Designing a minibinder against a UspA domain protein

The target is a UspA domain-containing protein from Solirubrobacterales, and the site mixes nonpolar side chains with acidic and basic ones across helices, strands and loops. Covering nonpolar surface is generally favorable, but every charge or backbone group stripped of water needs a new partner. A binder has to meet both demands with one shape.

Target sequence: MSTIVVGYDGTEGADVALCEAASLARDLGDRLVLVFSYEVSRLGGEVADYADALRQYGRGVLERGRSQDVLHGLDVELREVEQRPAHGLIAIADEYDARMIVTGSYGERPLKGILVGSTPYRLMHLSERPVLVVRSGGQDGS

Starting minibinder, 81 residues: MEYKKKSDDGYLRLRIEDSFLYIAQSSGGKKGIEIELRFKVKDKYSEEELKKLMSEDTIEILLKFSRRYPVFQEALKLLES

Backbone model:
Amino acid sequence: MSTIVVGYDGTEGADVALCEAASLARDLGDRLVLVFSYEVSRLGGEVADYADALRQYGRGVLERGRSQDVLHGLDVELREVEQRPAHGLIAIADEYDARMIVTGSYGERPLKGILVGSTPYRLMHLSERPVLVVRSGGQDGS
Amino acid sequence: MEYKKKSDDGYLRLRIEDSFLYIAQSSGGKKGIEIELRFKVKDKYSEEELKKLMSEDTIEILLKFSRRYPVFQEALKLLES
Repeated sequence: MSTIVVGYDGTEGADVALCEAASLARDLGDRLVLVFSYEVSRLGGEVADYADALRQYGRGVLERGRSQDVLHGLDVELREVEQRPAHGLIAIADEYDARMIVTGSYGERPLKGILVGSTPYRLMHLSERPVLVVRSGGQDGS
Repeated sequence: MEYKKKSDDGYLRLRIEDSFLYIAQSSGGKKGIEIELRFKVKDKYSEEELKKLMSEDTIEILLKFSRRYPVFQEALKLLES
């Protein structure tokens, strides 16, 4: 049994990625670790309160993700991590010696500029582990 | 290096860049799930050399994944032949 790390932020794209990660985990006999990665902006004297609010928000997001029917019967662990999303996913994957990382993406549509600095691109360049990027509703405009 | 082939559900793309193998299914303009799977490979290789260098873990992942996404069965055939 190994671990698949899934970036999950509660968006529709994250739900699609979660479904694919769940199916793959079932096929491989793996467990899932759902990760909410958040980064605290520099907001002056409210940094501690803001970080706690983000962590609590992320906990709620992860709990909703874990409650989905598609995860029935799977071993699922939840992690909130205060780190830039790609780095947070990699750090958790390293901690669990994960088989792979799964995340959602915006795809290759005409708005490719939307992907600049996004988690999928950073993961594709930073991770030594296999990375699966899943897109919903994407179209190949080629 | 890039290889692209039309399939029943869109396009299969194989791309080797910076010591990574990318295997992707694009929709070909249809709505649906598009996926891209990326593996670390040891060096930049030809298609023949790539087949020899993929790890058993990578092949196992591709085999399991191909049951979900038939287009990757075509990728496995290319890697095996």

All structures and binding outcomes here are computed predictions, and none comes from an experiment. Mutations always refer to the binder. Each variant is made from the current lead, the best design so far, and compared with it.

1. K30F/I33T/E36F/R38Q is predicted to impair binding. It alters a loop residue and three positions in the binder's fourth strand, removing three charges and adding two aromatic rings. Neither this variant nor the starting design can be placed reliably on the target, so contacts cannot explain the result.

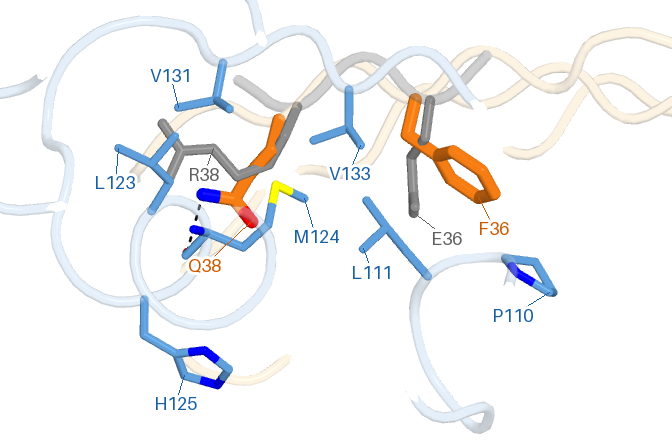
R38Q and E36F near target Met124, Val131 and Val133, with old side chains in gray, new ones in orange and target residues in blue. Dashes in these pictures mark polar contacts in a single prediction; the text follows the consensus of the predictions, so the two can differ.

2. S27T/K30P/E34D/R38K leaves predicted affinity about the same. The model does now place the fourth strand alongside a target strand, with backbone hydrogen bonds from binder Asp34 to target Arg135 and from binder Lys38 to target Val131. The two new loop residues make little or no contact. The starting design remains the current lead.

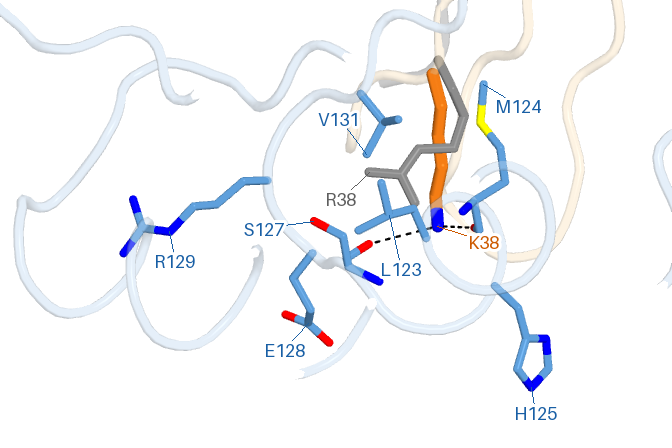
R38K beside target Met124, Ser127 and Val131.

3. With S26E/I35L, predicted affinity rises. Binder Leu35, in the fourth strand, rests against target Leu132 and Val134, while Glu26 in the binder's third strand has no lasting contact. Leucine branches farther from the backbone than isoleucine and may fit this nonpolar patch better, although the two mutations are not tested separately. Both are carried forward.

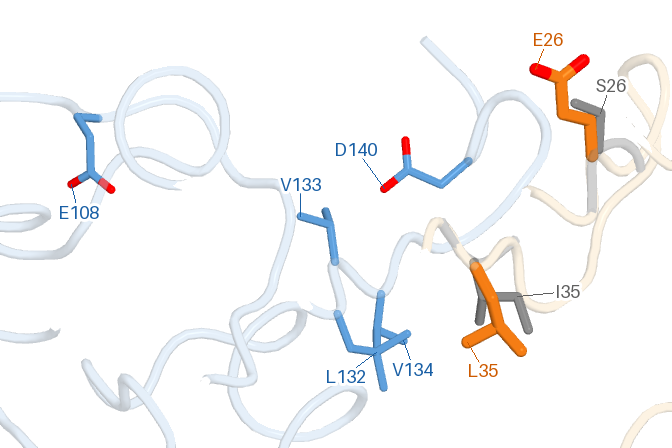
I35L and S26E with target Glu108, Leu132, Val134 and Asp140.

4. K30R is predicted to be harmless, but brings no gain. Lysine and arginine at this loop position make the same backbone hydrogen bond to target Gly138, which needs no particular side chain. Binder Arg38 loses some contact with target Leu123 and Ser127 at no evident cost. The mutation is not kept.

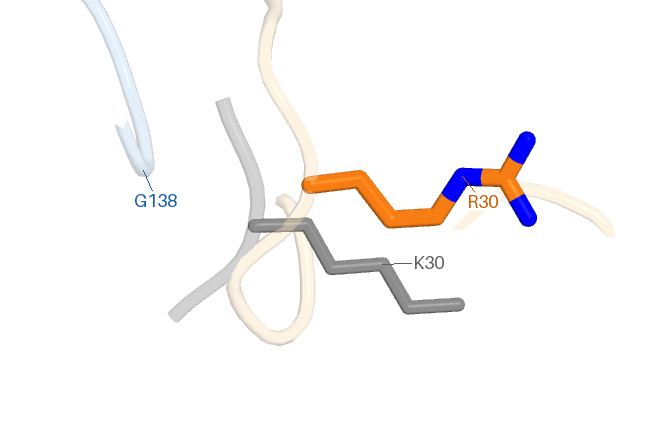
K30R next to target Gly138.

5. F20Y/S27K/K31E/R68S makes little difference to the modelled interaction. In the binder's third strand, Tyr20 gains a hydrogen bond to the backbone of target His125. In its helix, Ser68 gives up arginine's salt bridge to target Glu20 and hydrogen bond to target Ser23. Binder Tyr22 also leaves target Met124, and the two loop positions stay peripheral. Gains and losses may cancel, and the current lead stands.

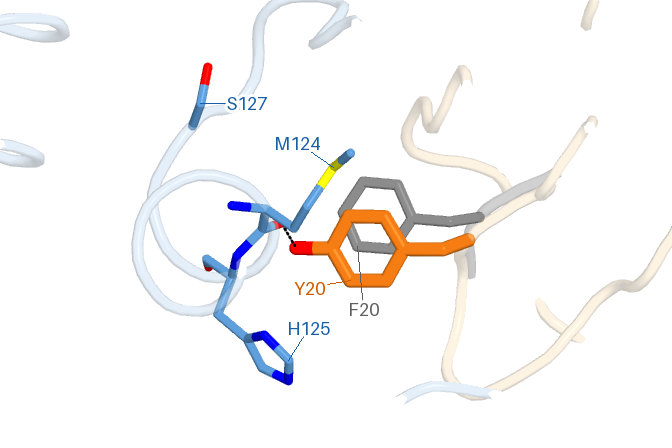
F20Y with target Met124, His125 and Ser127.

6. E34S/R38K/E49G/L53Y gives much higher predicted affinity. Binder Ser34 and Lys38 preserve the backbone pairing with target Arg135 and Val131, and Lys38 still hydrogen-bonds to the backbone of target Met124 and Ser127. Binder Phe20 gains packing against target Glu128. Yet several contacts vanish, including the salt bridge from binder Glu34 to target Arg135, and loop positions 49 and 53 have no stable contact before or after. The contacts do not account for so large a gain. All four mutations enter the current lead.

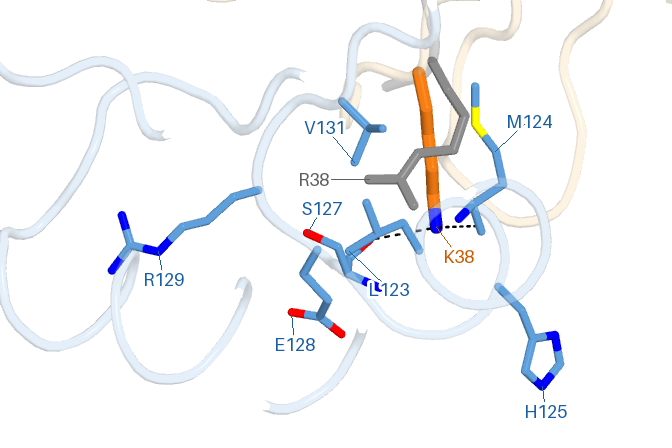
R38K among target Leu123, Met124, Ser127, Arg129 and Val131.

7. K38M/F39W/D57Y/K64V is predicted to be very harmful. No reliable binding arrangement remains. In the current lead, binder Lys38 bonds to the target backbone, Phe39 lies against target Pro130, Asp57 pairs with target Arg99, and Lys64 leans on target Asp27 and Leu28. Strand and helix contacts are disturbed together, so no single mutation can be blamed.

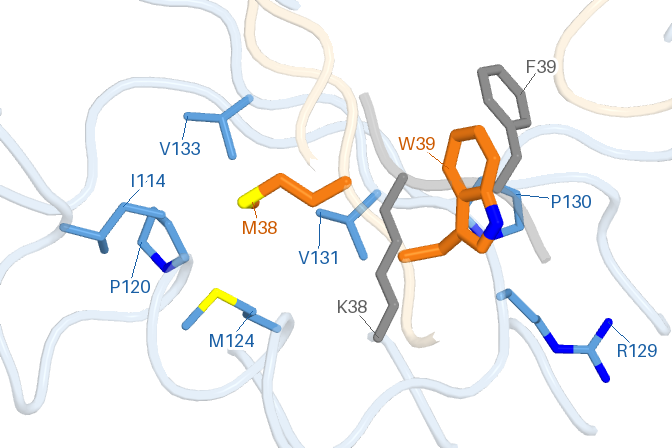
K38M and F39W near target Met124, Pro130 and Val131.

8. With F39Q alone, predicted affinity falls sharply. The model no longer settles on a position for the binder. Replacing the ring that covers target Pro130 with a polar amide probably removes an important nonpolar contact from the fourth strand.

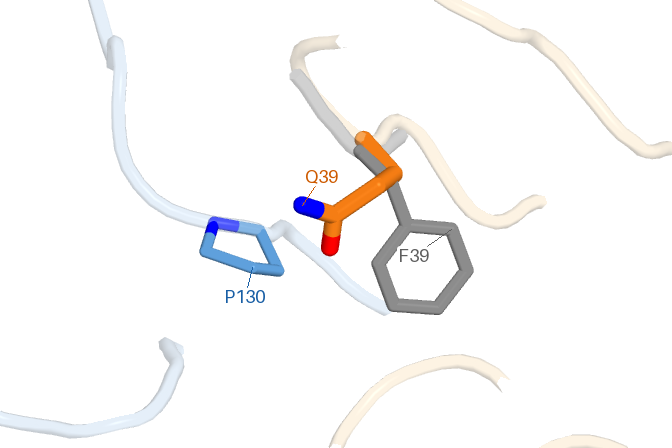
F39Q and target Pro130.

9. F39M makes the modelled interaction much weaker. Methionine still touches target Pro130, but binder Glu36 loses its salt bridge to target Arg135. Nonpolar character alone therefore seems insufficient: the flat, rigid ring of binder Phe39 may seat the strand in a way that a flexible chain cannot.

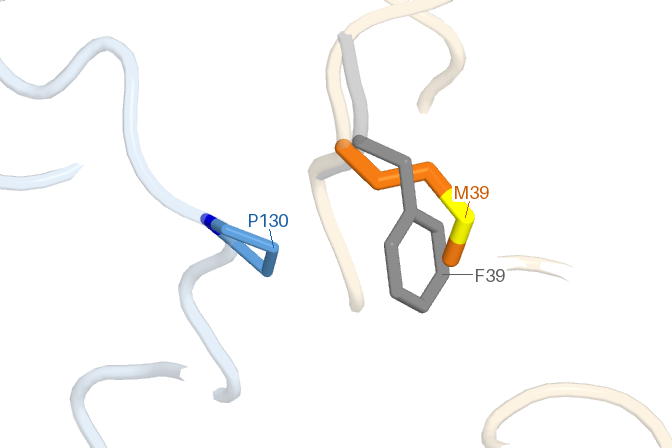
F39M and target Pro130.

10. K31R/E36I/L37S/K38L is predicted to impair binding severely. The variant has no dependable placement on the target. Besides the loop change, it removes the acid that pairs with target Arg135, the leucine that meets target Leu132, and the amine suited to the backbone of target Met124 and Ser127. Side chains alternate between the two faces of a strand, so inverting this polar, nonpolar, polar pattern plausibly mismatches both faces.

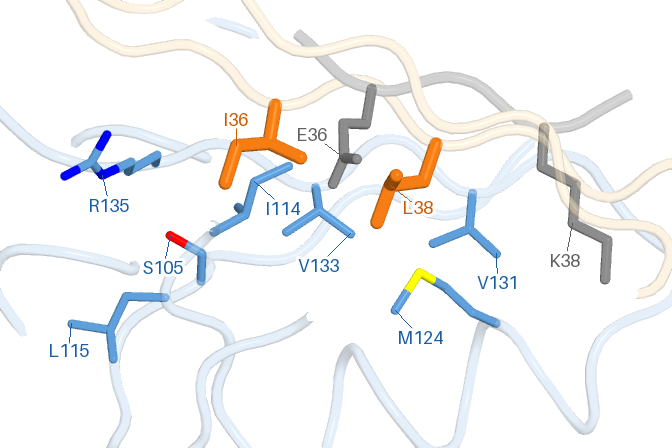
E36I and K38L with target Met124, Val131, Val133 and Arg135.

11. D57N is predicted to be helpful. This helix position exchanges a salt bridge with target Arg99 for a hydrogen bond and packing against the same residue. Binder Tyr22 regains target Met124, and binder Lys64 regains a hydrogen bond to the backbone of target Asp27. A neutral amide costs less to remove from water than a carboxylate, which may explain the advantage. This variant becomes the current lead.

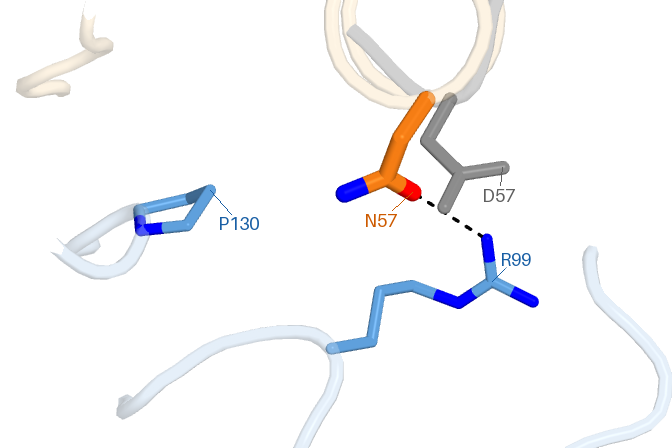
D57N beside target Arg99 and Pro130.

12. For R13T/K31G/F39I/F65L, predicted affinity is lower. Positions 13 and 31 stay out of steady contact. Binder Ile39 still meets target Pro130, and binder Leu65, in the helix, still meets target Leu24 and Leu132, but both may fill their spaces less well than phenylalanine. The helix gains a salt bridge to target Asp27 while losing a hydrogen bond to that residue's backbone and some packing against target Leu28.

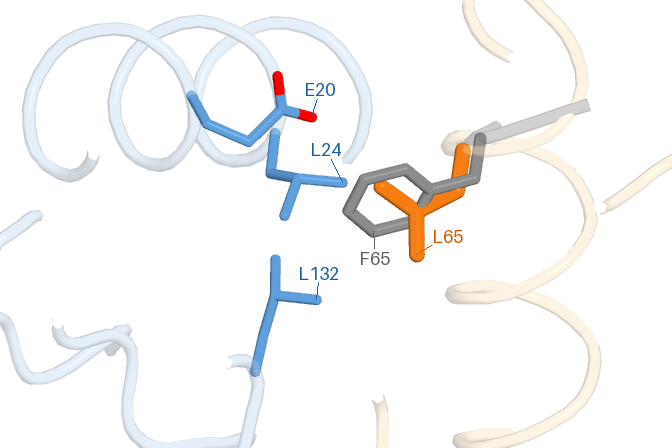
F65L with target Glu20, Leu24 and Leu132.

13. The modelled interaction gets weaker with K30P/E36S. Binder Ser36 keeps the backbone bond to target Val133 but lacks glutamate's salt bridge to target Arg135 and its packing against target Met124. New contacts, including a salt bridge from binder Lys40 to target Glu128, apparently do not compensate. Position 30 makes no steady contact, though proline could contribute by reshaping the loop.

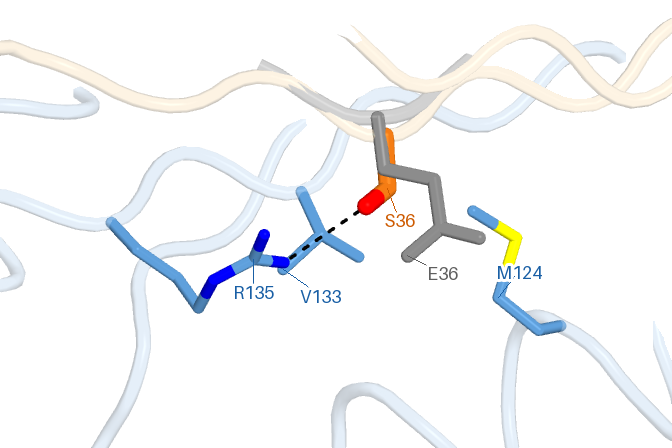
E36S near target Met124, Val133 and Arg135.

14. F20Y/E60R/I61T/F65L lowers predicted affinity greatly. Positions 20 and 65 keep their partners. Binder Ile61, however, spans target Arg99, Met100 and Pro130, whereas the smaller, more polar threonine reaches only Met100. Binder Arg60 also brings a positive charge close to target Arg99. Lost packing and repulsion along the helix are both plausible causes.

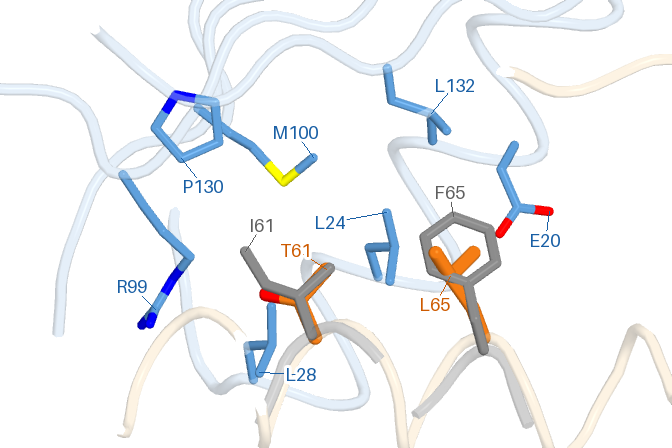
I61T and F65L with target Leu24, Arg99, Met100, Pro130 and Leu132.

15. K30P/I33P is predicted to be strongly harmful. Binder Ile33 sits against target Val16, while Pro33 only grazes the target from Val134 to Gly137. Neighboring binder Gly32 loses its backbone bond to target Gly137. Proline restricts the backbone and has no amide hydrogen, so one or both substitutions probably distort the entry to the fourth strand.

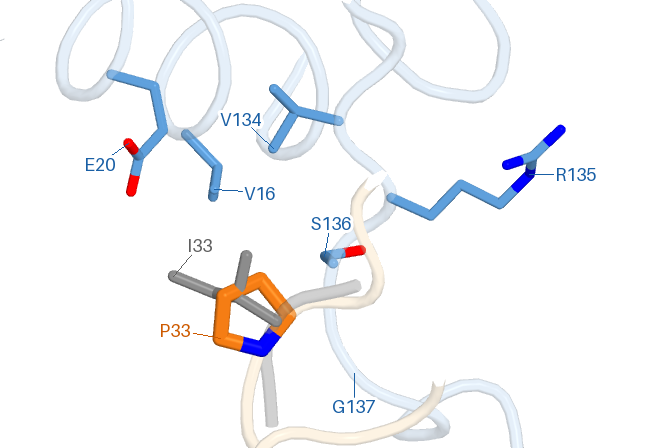
I33P near target Val16, Val134, Arg135 and Gly137.

16. With Y22G/L37R/E60T/F65T, predicted affinity falls steeply. The binder can no longer be positioned with confidence. The replaced residues cover target Met124, Leu132, Leu28 and Leu24, so shrinking three side chains and putting a charge beside Leu132 likely dismantles much of the nonpolar interface.

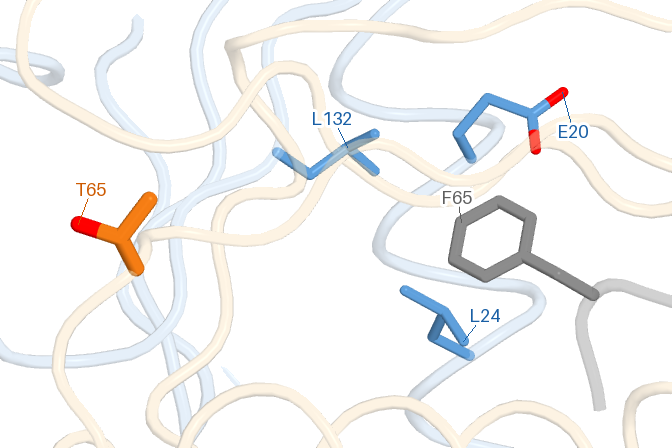
F65T, with the variant laid onto the earlier design's pose, beside target Glu20, Leu24 and Leu132.

The best design is variant 11, which carries S26E/E34S/I35L/R38K/E49G/L53Y/D57N. Its interface is modelled with confidence, and its predicted binding is far better than that of the starting design.

Final sequence: MEYKKKSDDGYLRLRIEDSFLYIAQESGGKKGISLELKFKVKDKYSEEGLKKYMSENTIEILLKFSRRYPVFQEALKLLES

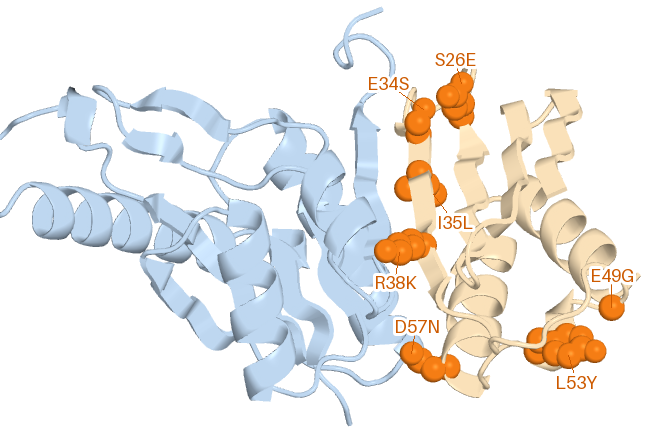
The final complex, with the target in pale blue, the binder in pale orange and side chains that differ from the start as orange spheres.

The predictions favor a binder that pairs a strand with the target's own, using the backbone of positions 32, 34, 36 and 38 to bond with target Gly137, Arg135, Val133 and Val131. Between these, nonpolar binder Ile33, Leu35 and Leu37 cover target Val16, Val134 and Leu132. On the strand's other face, an acid at 36 suits target Arg135 and a base at 38 suits the target backbone at Met124 and Ser127, although these preferences are inferred from combined mutations.

Single mutations give the firmest evidence: phenylalanine is favored over glutamine or methionine at 39, against target Pro130, and asparagine over aspartate at 57, facing target Arg99. The binder's helix completes the modelled interface, with bulky, nonpolar Ile61 and Phe65 over target Met100, Pro130, Leu24 and Leu132, and Arg68 paired with target Glu20 and Asp27. The predictions disfavor designs that put proline in the pairing strand, invert its polarity pattern, place small or polar residues at the nonpolar contacts, or bring positive charge next to target Arg99.